User: The target is a YdhG-like domain-containing protein from Streptococcus: MKEDSQAVKNYIDMHHVAHRDFLLRLRSMIKAYLPSSCEGIAWSMPSYWQNTYLIHFQAFKHHVNVYVGPEAVAYLQENYPELSFTKRGFQLRYDQEIPTNPLRAVCQWQLQKYGDNDEA

The starting binder is this nanobody: QVQLQESGGGLVQAGGSLKLSCTASGLIRRINIMGWFRQIARKKREFVASIAVIIGITNYLDSVKGRFIISRDDAKNTLYLQMNSLKPEDTAVYYCAAIRGDEEKFEEGKVDYWGQGTQVTVSS

This is the structural model for those sequences.
């Protein structure tokens, strides 16, 4: 994946002004927890790559979907059952606090599972 | 590497249904997109359906939309293709396929791993 932080900024800037601070904070937290990942746009949404796609987020009118995949969802369901899960991630409302501990935990889990190069 | 094993093919009457399975094994961590191609006798392989493993976005060949449903059982690392309302023109060898890396599109030239294929024959 090619690094494209400007495309992610442009994505955030095209959304309602009332939601931009939330999206910027979410972006900032993901970058902090995945510091060696490439950031860009894939499937028309912010996406974070290190050897594979680790996390994406997609902004909707009333919420944000965070995609981590079903294995990461199973991990989160066991450890952070309070999240609003989907099959492949979880949802955040714009009027809630971003859940720091679950987000950090799932980013760490993704790095441990997928973030290193496969060794033959 | 990654090995893909298809099953579930066979002979079925027109209007019938079949469910294909494809189990992935080996170094599957980096599979990004999985899907199905089919090869009708003496023709080029054509795209049938795909699913992005993380985000779950699906795509279908227009002629199978509404009849075929792609899905995954992530715990079993198994890809499915539910084929309903089958027609004689669906007769083909069906290949499971997987793409690693950062591709967004499920294109034949980008496939990293192929299954051996399973025959589906739809009689009139």
């Amino acid at each position: 994946m090619k690094e494209d932080s400007q495309a992610v900024k442009n994505y955030i800037d095209m959304h309602h002004v009332a939601h931009r601070d939330f999206l910027l904070r979410l972006r900032s937290m993901i970058k902090a927890y995945l510091p060696s990942s490439c950031e860009g746009i894939a499937w028309s949404m912010p996406s974070y790559w290190q050897n594979t796609y680790l996390i994406h987020f997609q902004a909707f009118k009333h919420h944000v979907n965070v995609y981590v995949g079903p294995e990461a969802v199973a991990y989160l369901q066991e450890n952070y059952p309070e999240l609003s899960f989907t099959k492949r991630g979880f949802q955040l409302r714009y009027d809630q606090e971003i859940p720091t501990n679950p987000l950090r935990a799932v980013c760490q889990w993704q790095l441990q599972k997928y973030g290193d190069n496969d060794e033959a | 590497q990654v090995q893909l094993q298809e099953s579930g093919g066979g002979l079925v009457q027109a209007g019938g249904s079949l469910k294909l399975s494809c189990t992935a094994s080996g170094l599957i961590r980096r599979i990004n997109i999985m899907g199905w191609f089919r090869q009708i006798a003496r023709k080029k392989r054509e795209f049938v359906a795909s699913i992005a493993v993380i985000i779950g976005i699906t795509n279908y060949l227009d002629s199978v939309k509404g009849r075929f449903i792609i899905s995954r059982d992530d715990a079993k690392n198994t890809l499915y293709l539910q084929m309903n309302s089958l027609k004689p023109e669906d007769t083909a060898v069906y290949y499971c396929a997987a793409i690693r890396g950062d591709e967004e599109k499920f294109e034949e030239g980008k496939v990293d791993y192929w299954g051996q294929g399973t025959q589906v024959t739809v009689s009139s």

Where do they meet?

Advisor: Target Trp43 lies against binder Asn32 and Ile33 in CDR1, Ala52, Ile55 and Ile57 in CDR2, and Glu104 in CDR3. The site also includes target Trp49, Tyr53, His56, Tyr67 and Arg88. Numbering is sequential along each chain, not an antibody scheme.

Structures and binding outcomes here are all computed, not measured. Each step mutates the best design so far, called the reference.

User: The first step is M34S, at a CDR1 methionine with no steady target contact. Does it gain or lose predicted affinity?

Advisor: Neither; predicted affinity is conserved, and the reference stays. Ser34 makes no steady contact either. Elsewhere, the backbone of binder Gly101 gains a hydrogen bond to target Trp49, while binder Asn32 stops packing on target Trp43.

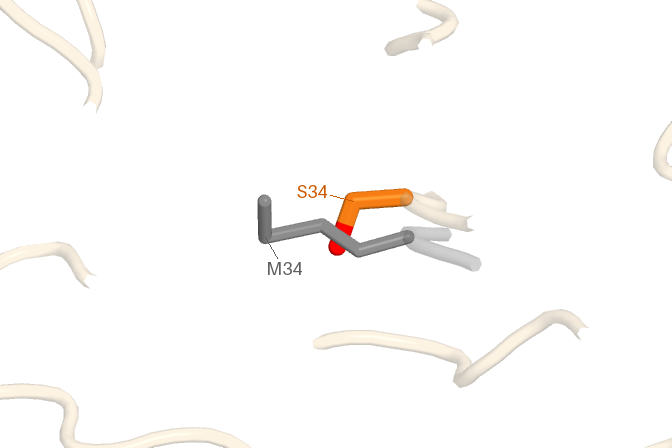
M34S, with no target residue near enough to draw; close-ups show old side chains in gray, new ones in orange and target residues in blue. Here and below, any dashes link polar atoms that lie close in one sampled model; the text counts only contacts that most of the models share.

User: In CDR3, Glu103 only grazes target Trp43, and Lys105 has no lasting contact. Do E103Q and K105S together hurt or help?

Advisor: They help predicted binding, and the pair enters the reference. Gln103 still grazes the tryptophan and Ser105 finds no steady partner, so contacts explain neither the gain nor which mutation supplies it.

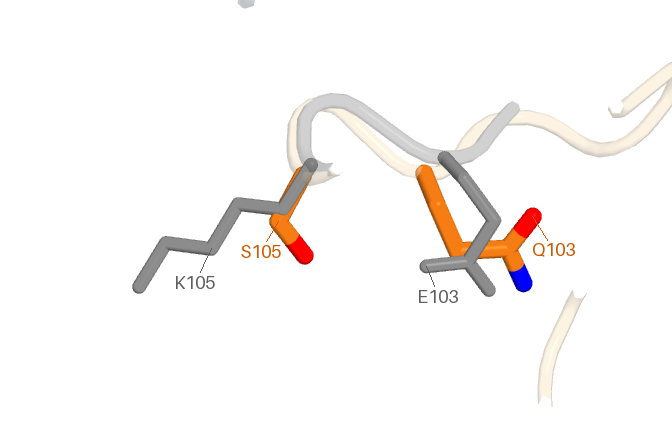
E103Q and K105S, with no target residue close enough to show.

User: CDR1's Arg29 rests on target Tyr114, and its Asn32 on target Tyr53. Is weaker binding predicted with R29N plus N32Y?

Advisor: Yes, far weaker binding is predicted, and both are dropped. The binder no longer has a reliably modelled position. Shortening residue 29 may remove support, or a ring at 32 may crowd the interface; this step cannot separate them.

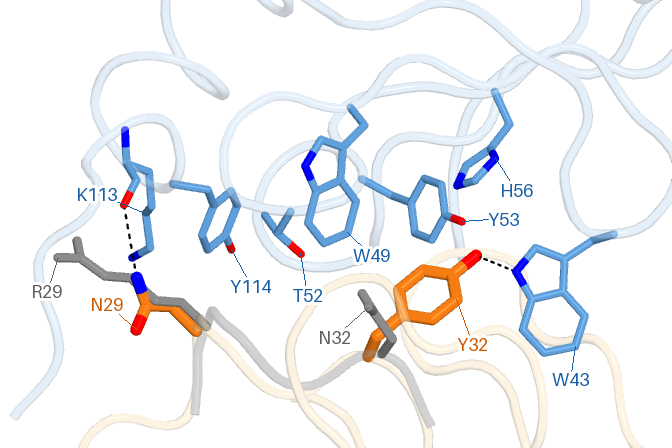
R29N and N32Y, with target residues including Trp43, Tyr53 and Tyr114.

User: Ala52 in CDR2 sits against target Trp43. My colleague thinks A52L is predicted to bind more poorly. Is that true?

Advisor: The prediction agrees, so alanine stays. Leu52 touches the same tryptophan and gains no other partner. The space beside that ring probably suits a methyl group better than a bulky, branched chain.

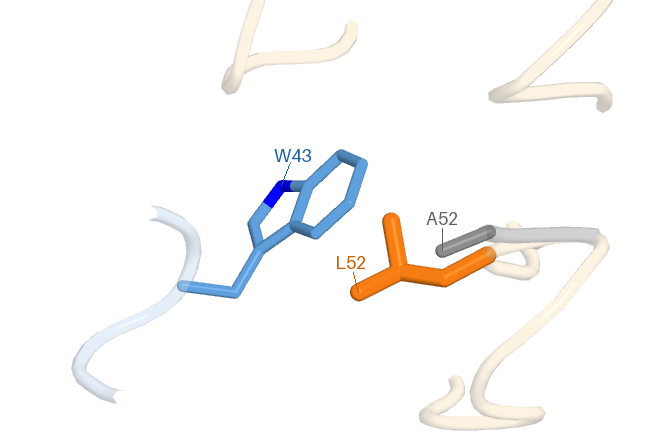
A52L beside target Trp43.

User: Ile54 in CDR2 packs on target Tyr53, Tyr67 and Val68. Verdict on I54M?

Advisor: Beneficial in the prediction, and it joins the reference. Met54 keeps target Tyr53 and Val68, gives up Tyr67, and reaches target Leu54 and His56. Its longer, flexible, unbranched chain probably follows this largely hydrophobic surface better.

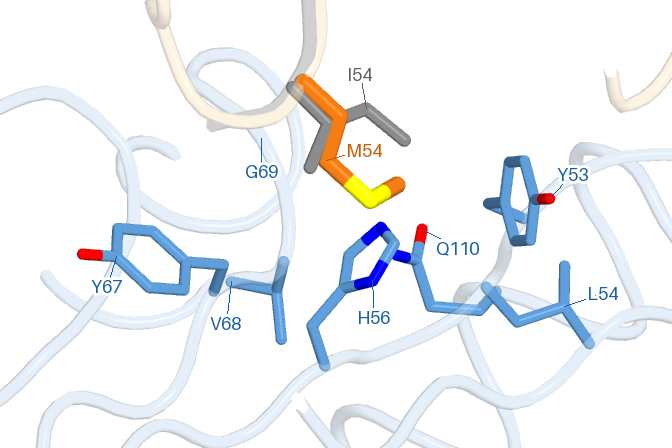
I54M among target residues including Tyr53, Leu54, His56, Tyr67 and Val68.

User: The backbone of CDR2's Val53 hydrogen-bonds to target Arg88. CDR3's Asp102 packs on target Met1, Trp49 and Tyr53, hydrogen-bonding to Met1 and Tyr53 too. Does V53H with D102G gain or lose computed affinity?

Advisor: It loses predicted affinity, and neither is kept. His53 retains the backbone bond, packs on target Pro70 and hydrogen-bonds to target Glu71. Gly102 keeps only its backbone bond to target Tyr53. Losing the aspartate's contacts plausibly outweighs the histidine's additions, though neither mutation is tested alone.

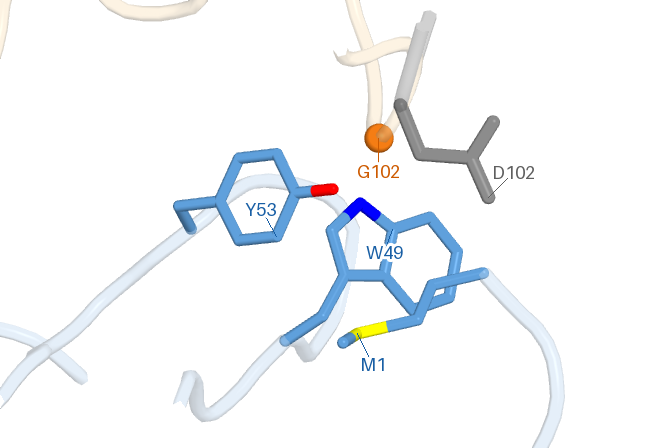
D102G with target Met1, Trp49 and Tyr53.

User: Binder Asn32 leans on target Tyr53. Does N32Q hurt or help?

Advisor: It hurts modelled binding, so asparagine remains. Gln32 keeps that packing and even adds a hydrogen bond to target Thr52. The longer chain may fit less comfortably, and a new bond need not repay the cost of shedding water.

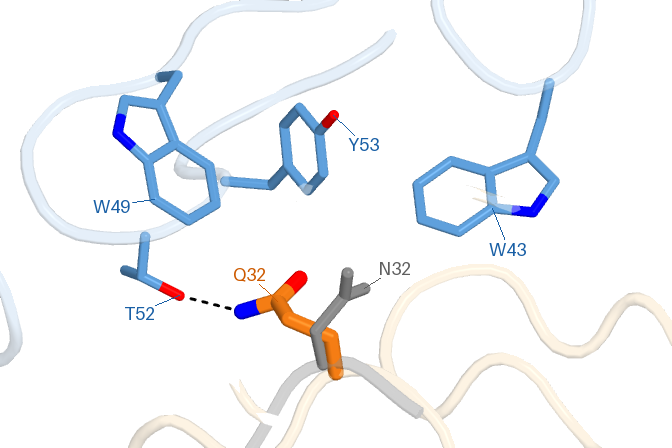
N32Q near target Trp43, Trp49, Thr52 and Tyr53.

User: Leu27 in CDR1 lies against target Glu119. Is L27K predicted to bind less well?

Advisor: No, comparable binding is expected, and the reference is unchanged. Lys27 only brushes target Glu119 and Ala120, forming no salt bridge. This end of the target chain may be too mobile to offer much grip.

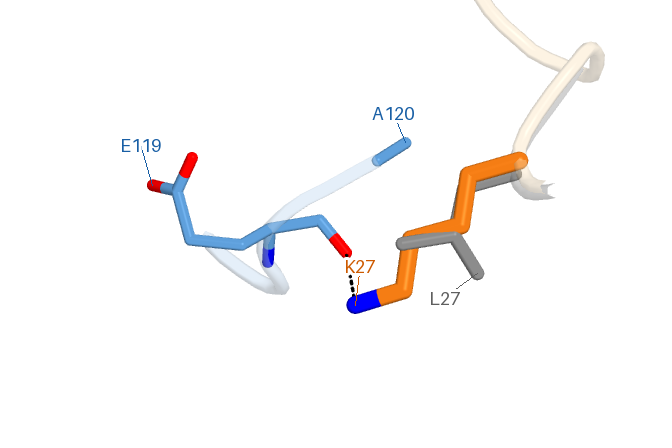
L27K near target Glu119 and Ala120.

User: Binder Val53 holds target Arg88 through its backbone. Is my colleague right that poorer binding is expected from V53Q?

Advisor: No, predicted binding is comparable, and valine stays. Gln53 makes the same bond, which probably explains the tolerance: a main-chain interaction can survive a change of side chain.

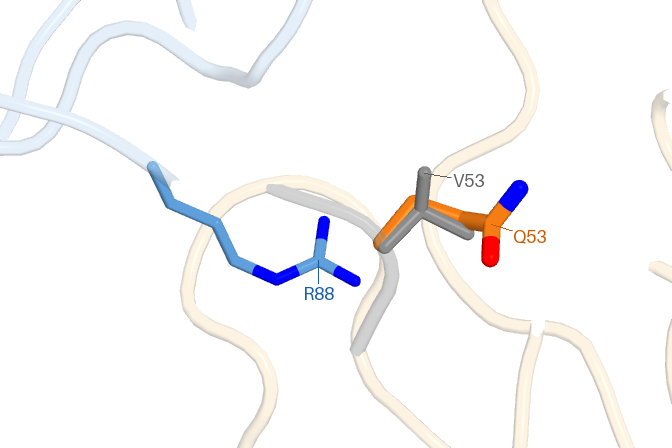
V53Q beside target Arg88.

User: Binder Ile55 packs on target Trp43, His56 and Tyr67, while binder Gln103 skims Trp43. Verdict on I55W with Q103Y?

Advisor: Strongly detrimental in the prediction; both are discarded. Trp55 keeps target Trp43 and Tyr67 but trades His56 for Met45, while Tyr103 remains marginal. An oversized ring at 55 is the likelier cause, although the pairing leaves that unproven.

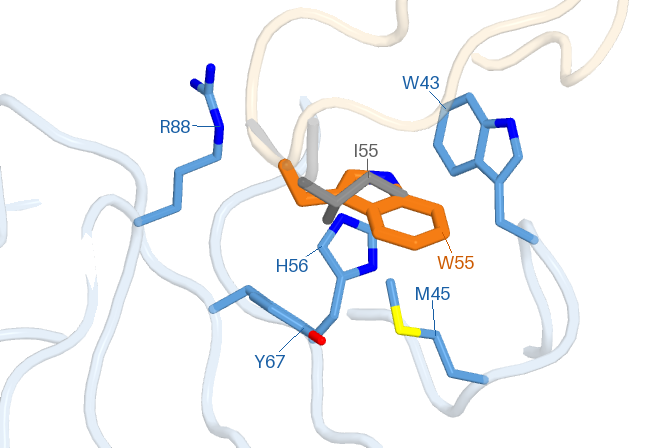
I55W among target Trp43, Met45, His56, Tyr67 and Arg88.

User: Ile51 in CDR2 hardly reaches target Arg88. Does I51W gain or lose predicted affinity?

Advisor: Neither; computed affinity is about the same, so isoleucine remains. Trp51 does pack on the arginine, a common partner for aromatic rings, but the added contact apparently brings no net benefit.

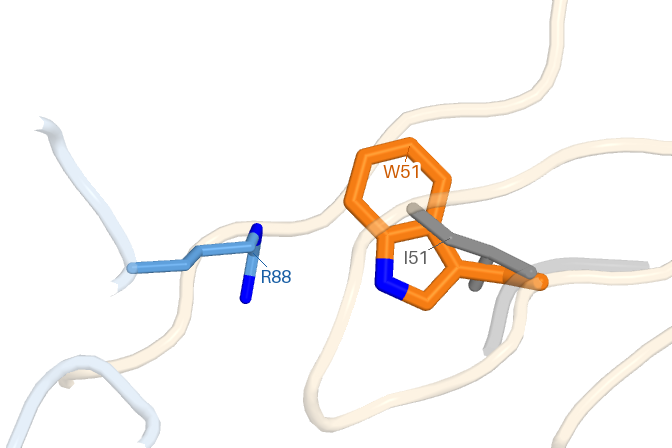
I51W beside target Arg88.

User: Binder Asn32 touches target Tyr53, and binder Met54 contacts target Tyr53, Leu54, His56 and Val68. Do N32Q and M54I together hurt or help?

Advisor: They hurt predicted binding greatly and are not retained. Gln32 shifts to target Trp49 and Thr52. Ile54 loses target Leu54 and His56 while picking up Tyr67 and Gly69, and binder Arg30 stops packing on target Thr52. Each residue is less favorable in an earlier single comparison, so their costs probably accumulate.

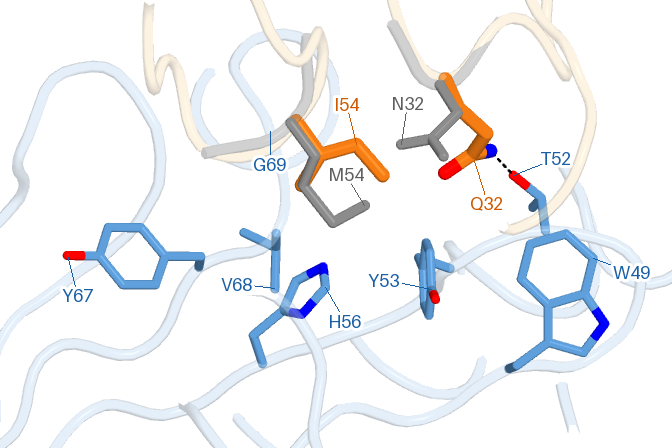
N32Q and M54I, with target residues including Trp49, Thr52, Tyr53, His56 and Tyr67.

User: Binder Val53 has its backbone bond to target Arg88, and binder Ile55 sits against target Trp43, His56 and Tyr67. Is weaker binding expected from V53G plus I55Y?

Advisor: Yes, much weaker binding is predicted, and the reference stands. No dependable arrangement of the complex emerges. Glycine may loosen CDR2, and tyrosine may overfill the isoleucine's space. Both aromatics tried at 55 accompany large losses, but each comes with another mutation.

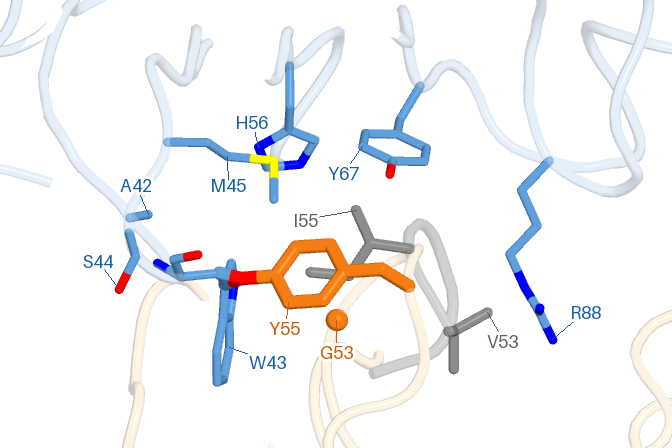
V53G and I55Y, with target residues including Trp43, His56, Tyr67 and Arg88.

User: Arg30 in CDR1 packs on target Asn51, Thr52 and Asn117, and hydrogen-bonds to the target backbone at Tyr114, Asp116 and Asn117. My colleague thinks R30K is predicted to bind more poorly. Is it?

Advisor: No, modelled binding is comparable, and arginine stays. Lys30 merely grazes target Thr52, while the backbone of binder Arg72 gains a hydrogen bond to target Lys87. That may compensate, or the arginine's contacts may be worth less than they appear.

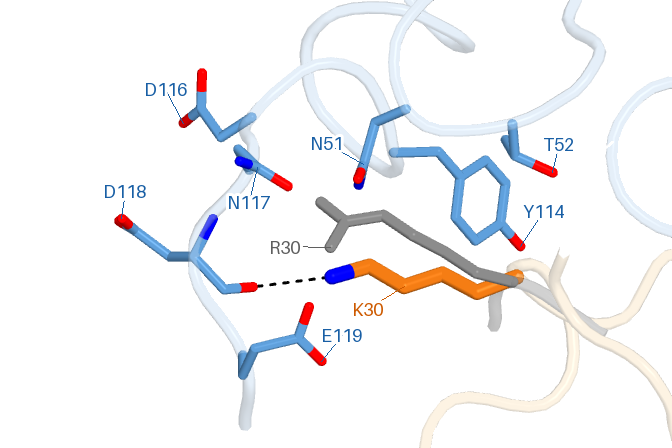
R30K near target residues including Asn51, Thr52, Tyr114, Asp116 and Asn117.

User: Binder Met34 has no steady contact with the target. Verdict on M34T?

Advisor: Predicted to be beneficial, and it enters the reference. Thr34 has no steady contact either, so the cause is unclear. Position 34 usually faces a nanobody's core, where threonine's branched shape might support CDR1 differently from methionine or serine. Serine's neutral result comes from an earlier reference, however.

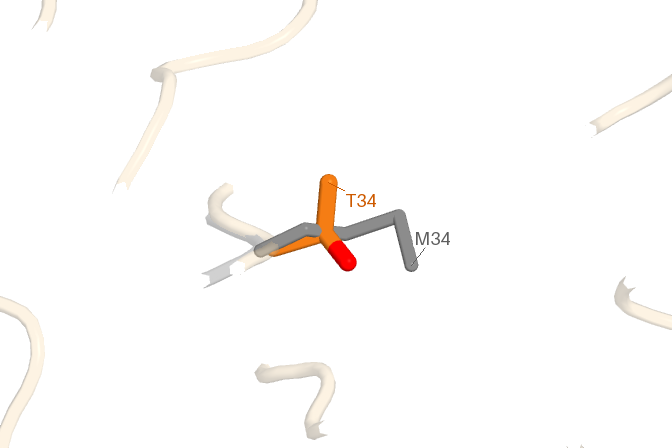
M34T, with no target residue within drawing range.

User: Binder Asn32 now packs on target Trp43 and Tyr53, and CDR3's Arg100 lightly touches target Trp49. Does N32D with R100Q gain or lose modelled affinity?

Advisor: It loses a great deal of predicted affinity, and neither is adopted. Asp32 hydrogen-bonds to target Thr52 but leaves both rings, and Gln100 has no steady contact. A negative charge may suit that aromatic patch poorly, though losing the arginine could also matter.

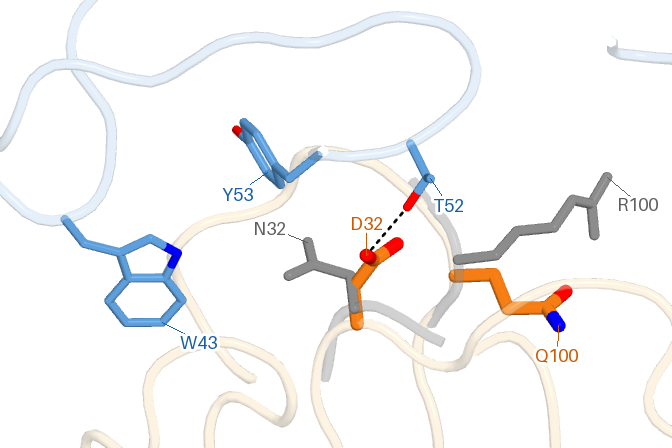
N32D and R100Q near target Trp43, Thr52 and Tyr53.

User: Which design is best overall?

Advisor: The one carrying M34T, I54M, E103Q and K105S. It has a confidently modelled interface and is predicted to bind far better than the start: QVQLQESGGGLVQAGGSLKLSCTASGLIRRINITGWFRQIARKKREFVASIAVMIGITNYLDSVKGRFIISRDDAKNTLYLQMNSLKPEDTAVYYCAAIRGDQESFEEGKVDYWGQGTQVTVSS

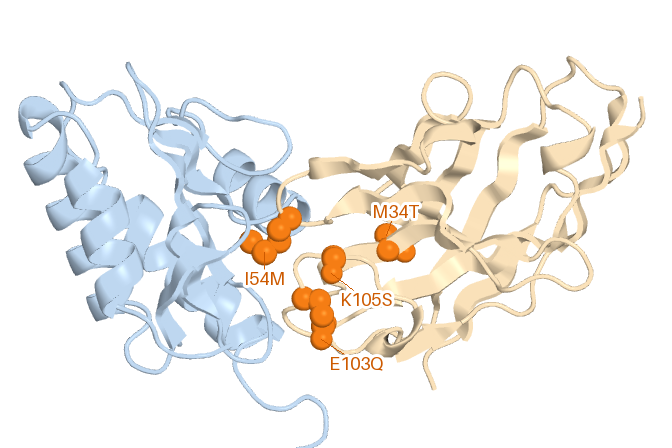
The final complex, with the target pale blue, the binder pale orange and side chains that differ from the start as orange spheres.

User: What does this target want from a binder?

Advisor: The predictions favor close packing around target Trp43 by binder Asn32, Ile33, Ala52, Ile55, Ile57 and Glu104. In the binder, they prefer a small side chain at 52, a flexible hydrophobic methionine at 54, a compact aliphatic one at 55 and a short neutral amide at 32. Binder Asp102 appears worth keeping for its hold on target Met1, Trp49 and Tyr53, while binder position 53 reaches target Arg88 through its backbone and tolerates glutamine.

Away from the main contacts, the predictions favor binder Thr34 and the Gln103 and Ser105 pair, for reasons that remain unclear. They argue against leucine at 52 and glutamine at 32. With less certainty, because these appear only in paired mutations, they also disfavor aromatics at 55, tyrosine or aspartate at 32, and glycine at 102.